The target is an acetyltransferase from Lactococcus fujiensis.

Target sequence: MKKIFNVITKIKKNRIKKRFGRTGDNFDIATDIALIGGQYISVGNNFLCGARSTIGAWDTYASQKYTPEILIGDNVRINSDLYITAINRITIGNNVLLGRNILITDNSHGSGTEQDFQVAPSLRKLCSKGEVHIEDNVWIGNNAVVLPNVTIGESSIIGANSVVTKNIPPKSVAVGNPAHIVVK

Starting nanobody, numbered sequentially along the chain: QVQLVESGGGLVQAGDSLRLSCAASGRTLFIRSMAWFRQAPGKEREFVAAILWKDGTTYYADSVRGRFTISKDNAKNTVNLRMNSLKSEDTAIYYCAARPVRNTGPPDDEENYAYWGQGTQVTVSS

Backbone model:
């Protein structure tokens, strides 16, 4: 029973792996993830992604077309319940640790204009204020949110439950909603 | 990080064609564009052509438009420059360069390129 279950699980993981545009060695992902636009998603070596995560690169929404890209480096570990969506570009560098229940997005339903207010949210075009870049050696704590047009500099720490709305310098600790730098 | 190796340079006659190749290795997933620049003796380095890695959009300097073609091979992580109808004015050292994904500046500005090859000599004799 365990040997048959392990084979079935390995087959499912390999089928998910093949839906990615590019993968490195030692790829591991839970079988219950939602994957959209896998051809636009690349991961490096030693990628680990836990259960119930959604990884979405959207090339179409509400009759609009986009050229999305999600690029993930080496040694990235994602605990569980990640929600990452792109219509533009999201990059994650090497040696990044993502906790549980993290939101990362480069887009929104509309941009808050008067024209948008006359359209139901689900019918608004997706807009991107800018790319998201998470640099090397970053640790993002549980339940954090990373919004469009944000770069989190190398080796920085994002505290649990934080909402990152602006760039975070390298080697910094940021906490809160909106996130702010903690002075050493 | 990213290593770039050019090949294909040499001595040719005016009117000939030549194909340059640039092989990228290392952290190549994080390239936004690759480009060719050239430097003639006694002149400043100038933009030749660029290609965006995501969608293959190309850019050319006016002096080479219609004669040079830049292309990419994602599987081999290579960029090629086919140079047709070569002129003596095309004589230069040709450099391959790569722009990282974080750099959103113009594709024709050399300051936006973080990685550079050693260069390959192209000499066009009359």

All structures here are computer models, and the binding outcomes are predictions drawn from them rather than measurements.

## Variant 1: F30W + T104Q

The binder's F30, in CDR1, lay against target residues L71, I72, G73, T91 and I92, while T104, in CDR3, only grazed the target's E131. Predicted binding with F30W + T104Q improved, and this variant became the template, the design on which further changes were made.

W30 kept that patch except for I92, and Q104 lightly touched the target's E131, H133 and T151. Some contacts disappeared, including a salt bridge from binder R27 to target D136. The larger ring may suit this partly hydrophobic surface, but neither change can be credited alone.

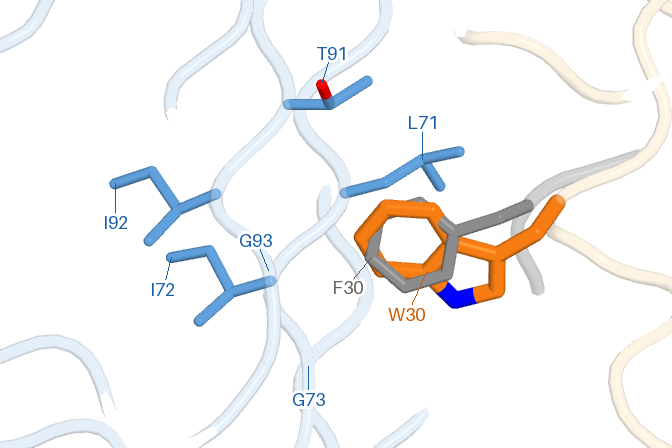
F30W beside target residues L71, I72, G73, T91, I92 and G93, with the old side chain gray, the new one orange and the target's residues blue. The close-ups each come from a single predicted structure, whose polar contacts are dashed; a bond that most other predictions lack is treated as absent in the text.

## Variant 2: L29E

In CDR1, L29 rested against the target's R22. The predicted affinity of L29E came out ahead of the template's, so it was carried forward.

E29 still lay along R22, now formed a salt bridge with it, and also reached target L71. Giving the arginine an oppositely charged partner probably explains the gain.

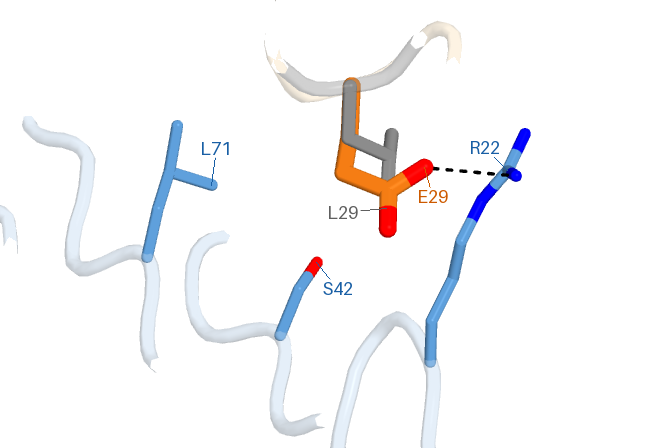
L29E with target residues R22, S42 and L71.

## Variant 3: L52Q

The binder's L52, in CDR2, had no lasting contact with the target. Modelled binding after L52Q remained comparable, and the template stayed.

Glutamine made no lasting contact either, which may be why the switch to a polar side chain mattered little.

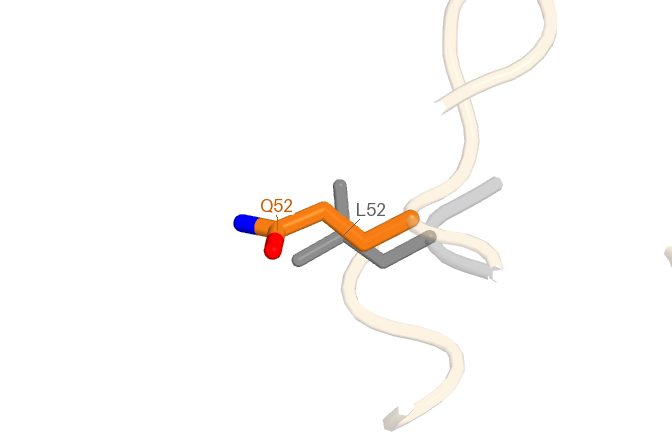
L52Q, with no target residue near enough to draw.

## Variant 4: R32T

R32, in CDR1, formed a salt bridge with target E131 while sitting near the like-charged target R89. R32T sharply reduced predicted binding and was dropped.

The variant could not be placed reliably on the target. Threonine is short and uncharged, so the result suggests that pairing with E131 was worth more than any relief from repulsion by R89.

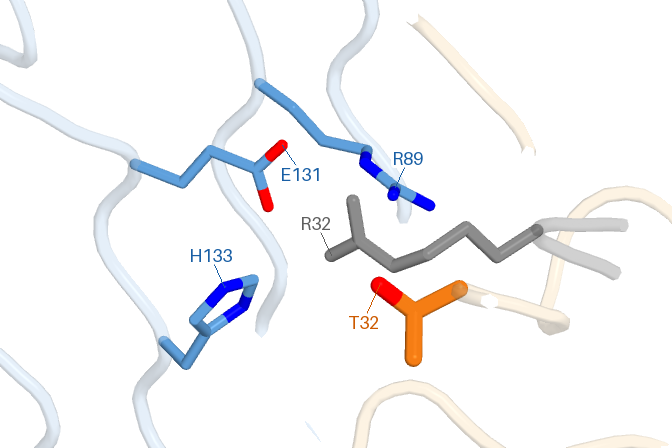
R32T with target residues R89, E131 and H133.

## Variant 5: R99Q

R99, in CDR3, did not consistently touch the target. The predicted effect of R99Q was neutral, leaving the template in place.

Q99 also stayed clear, although binder Q104 settled against target E131. This arginine's charge apparently contributed little.

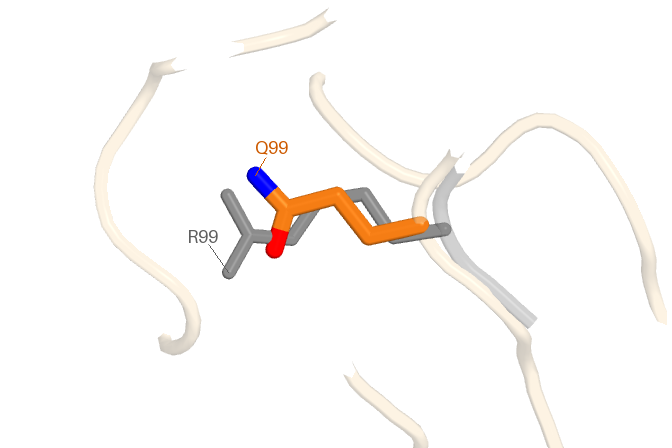
R99Q, with no target residue within drawing range.

## Variant 6: R27G + K54Y + V101G

In the template, R27 paired with target D74, and V101 leaned on target L71. K54, in CDR2, hydrogen-bonded to the backbone of target T67 and N88 and lay against T67, E69 and the like-charged R89. Together, these changes were predicted to hurt binding badly, and they were discarded.

No dependable binding arrangement emerged. The glycines removed contacting side chains, and tyrosine probably could not reproduce lysine's backbone bonds. Any of these losses could have been responsible.

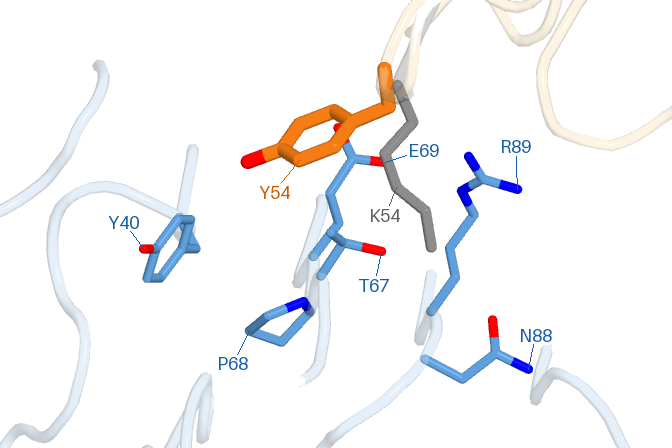
K54Y, laid onto the template's pose, with target residues Y40, T67, P68, E69, N88 and R89.

## Variant 7: V101F + Q104R

Both positions are in CDR3, where V101 touched target L71 and Q104, in the current template, hydrogen-bonded to target H133. Predicted binding with V101F + Q104R worsened greatly, so neither was kept.

The model left the binder's position uncertain. Phenylalanine may have been too bulky, or arginine a poor partner for H133.

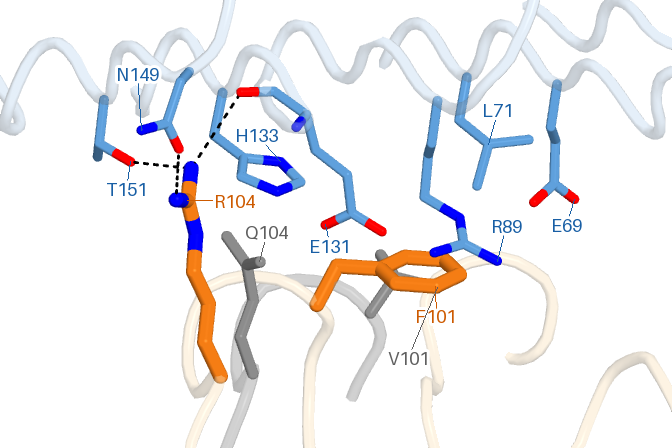
V101F + Q104R with target residues E69, L71, R89, E131, H133, N149 and T151.

## Variant 8: S33T

S33, in CDR1, had no regular partner on the target. The computed affinity of S33T came out even with the template's, and it was not adopted.

T33 found no partner either, so its extra methyl group seemed to be simply tolerated.

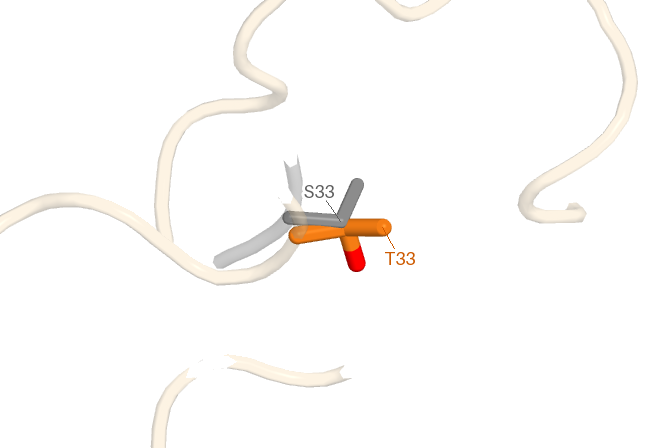
S33T, with no target residue close enough to show.

## Variant 9: R27G + R32Y + K54T

These three basic residues engaged the target's D74, its E131 and the backbone of its T67 and N88, respectively. Predicted binding after R27G + R32Y + K54T deteriorated severely, and the template stood.

No convincing complex was found. The changes removed the charges behind both salt bridges and shortened the side chain that reached the target's backbone, but their costs cannot be separated.

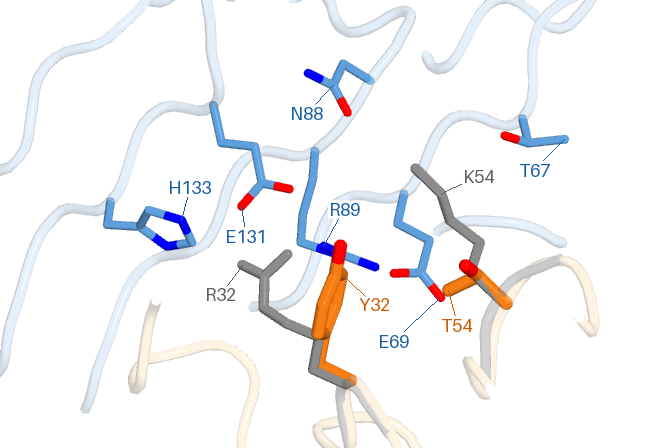
K54T and R32Y, laid onto the template's pose, with target residues T67, E69, N88, R89, E131 and H133.

## Variant 10: R32D

This change reversed the charge of binder R32, which sat near target R89 and paired with target E131. It cut predicted binding steeply and was set aside.

The binder again had no trustworthy placement. Aspartate could in principle attract R89, but it is short and would repel E131. As with threonine, losing arginine's reach and positive charge is the likely explanation.

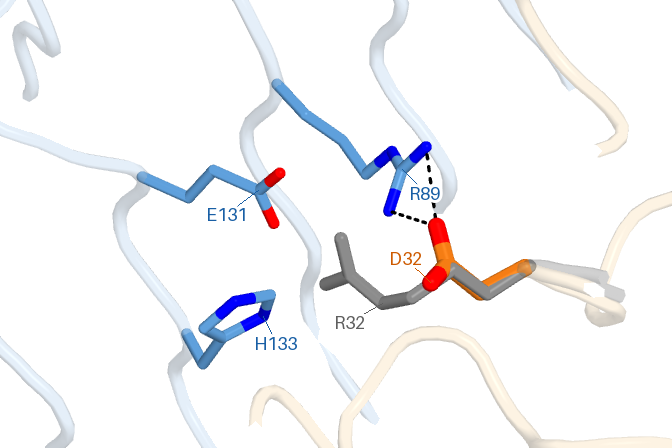
R32D with target residues R89, E131 and H133.

## Variant 11: T28S + V101R + Q104N

T28, in CDR1, only brushed target R22, while V101 contacted target L71 and Q104 bonded to target H133. The predicted effect of these changes was a large reduction in binding, and none was retained.

With no reliable complex to inspect, the cause is uncertain. R101 would put a long, charged side chain by a leucine and near target R89, and N104 might fall short of H133.

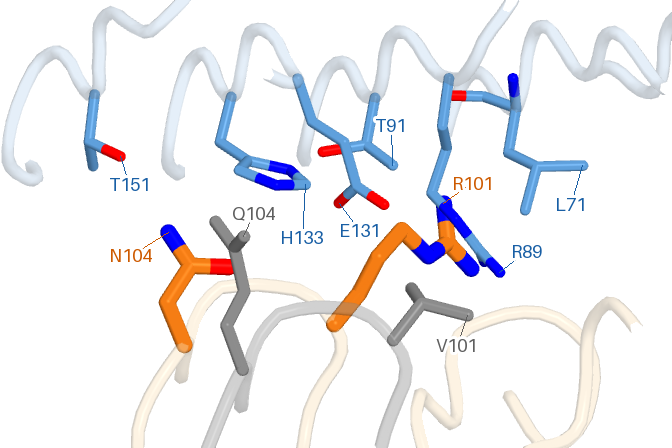
V101R and Q104N with target residues L71, R89, T91, E131, H133 and T151.

## Variant 12: R32Y + R102S + Q104R

R32 paired with target E131, CDR3's R102 with target E135 and D136, and Q104 with target H133. This combination was predicted to hurt binding heavily, so the template remained.

The modelling gave no clear binding mode. Replacing R32 had been very costly on its own and could account for this, leaving the effects of the other changes unknown.

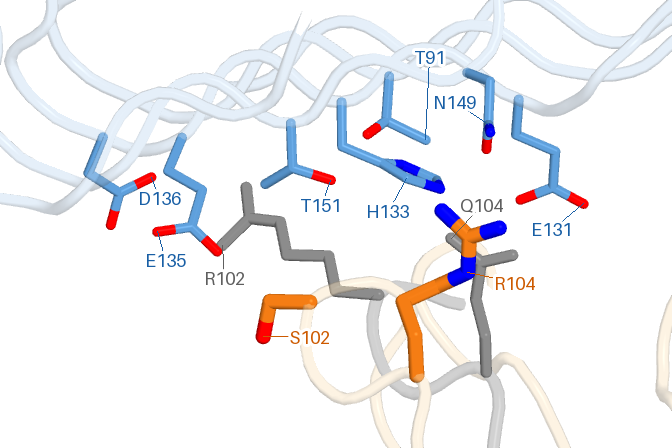
Q104R and R102S with target residues T91, E131, H133, E135, D136, N149 and T151.

## Variant 13: E29L + W30F

These changes restored the starting CDR1 residues. E29 had been touching target L71 and forming a salt bridge with R22, and W30 covered target L71, I72 and T91. Predicted binding with E29L + W30F worsened, and the reversal was not kept.

L29 touched target R22, S42 and L71, and F30 spread onto G73 and I92. However, the R22 salt bridge was gone, binder Q104 lost its bond to H133, and binder R27 switched from D74 to D136. Broader packing apparently did not make up for the lost polar interactions, consistent with the earlier L29E result.

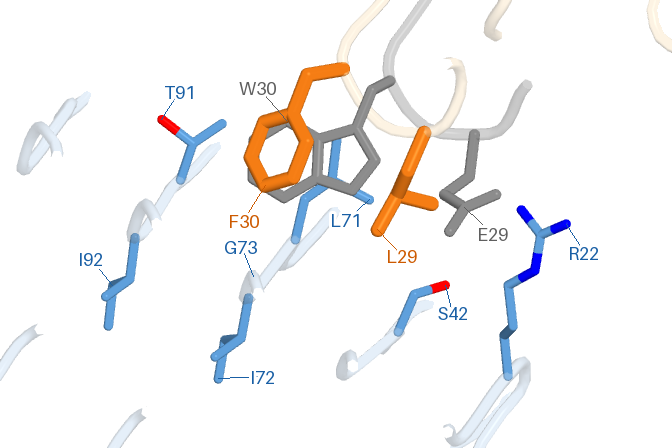
W30F and E29L with target residues R22, S42, L71, I72, G73, T91 and I92.

## Variant 14: L52Q + W53Q + E111G

L52 and W53 in CDR2, and E111 in CDR3, all lacked persistent contact with the target. The variant's predicted affinity came out ahead, making it the new template.

None of the replacements engaged the target, but the neighboring binder residue K54 gained another hydrogen bond to target T67. A subtle loop adjustment is possible, though the contacts do not really explain the gain. L52Q alone had been neutral.

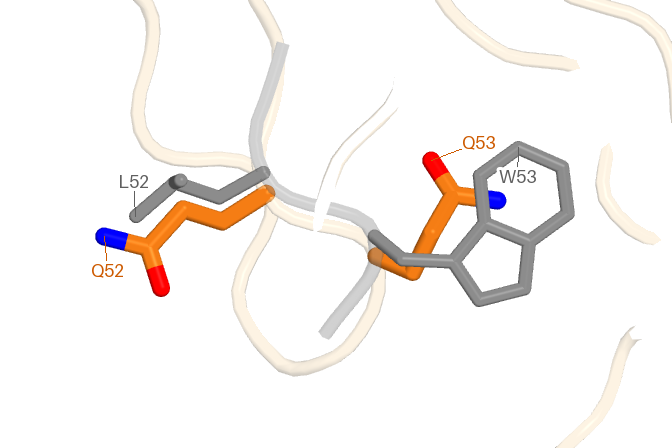
L52Q and W53Q, with no target residue near enough to draw.

## Variant 15: G56D + R102K

G56, in CDR2, had no stable target contact, while R102 formed a salt bridge with target E135. Modelled binding after G56D + R102K remained comparable, so the template was unchanged.

D56 stayed clear of the target, K102 only skimmed E135, and binder W30 regained target G73. The salt bridge may therefore be dispensable, unless something else offset its loss.

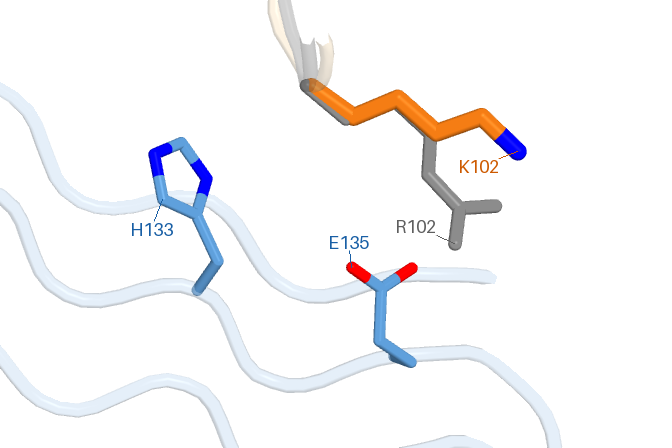
R102K with target residues H133 and E135.

## The best design

Variant 14 was the best overall, carrying L29E + F30W + L52Q + W53Q + T104Q + E111G. It was predicted to bind far better than the starting nanobody, with moderate confidence in the modelled interface.

Final sequence: QVQLVESGGGLVQAGDSLRLSCAASGRTEWIRSMAWFRQAPGKEREFVAAIQQKDGTTYYADSVRGRFTISKDNAKNTVNLRMNSLKSEDTAIYYCAARPVRNQGPPDDEGNYAYWGQGTQVTVSS

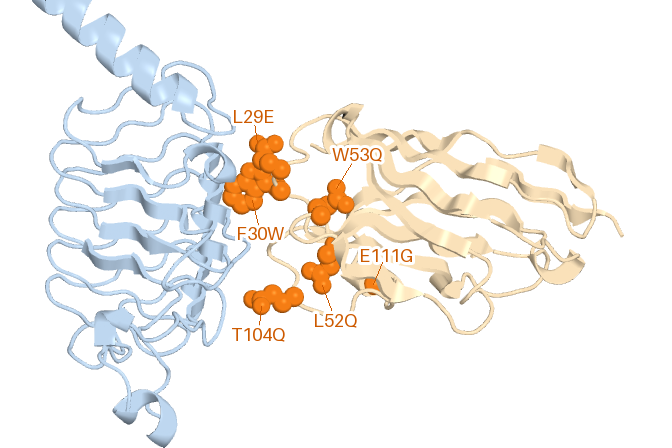
The final complex, with the target pale blue, the binder pale orange and side chains that differ from the start as orange spheres.

## What this target wants

The predictions favor a hydrophobic contact surrounded by well-matched charges. The clearest preferences were both in the binder's CDR1: glutamate at 29 to pair with target R22, and arginine at 32 to reach target E131, even with R89 nearby. Between them, an aromatic residue at 30, tryptophan in the best design, covered target L71, I72 and T91.

The predictions also support keeping the binder's R27 for target D74, K54 for the T67 and N88 backbone, a compact hydrophobic V101 for L71, and Q104 for H133, although these were only changed in combinations. Position 102 tolerated lysine as well as arginine near target E135, and single changes at 33, 52 and 99 mattered little.

The main things to avoid, by these predictions, are replacing R32 and removing or resizing several contacting side chains at once.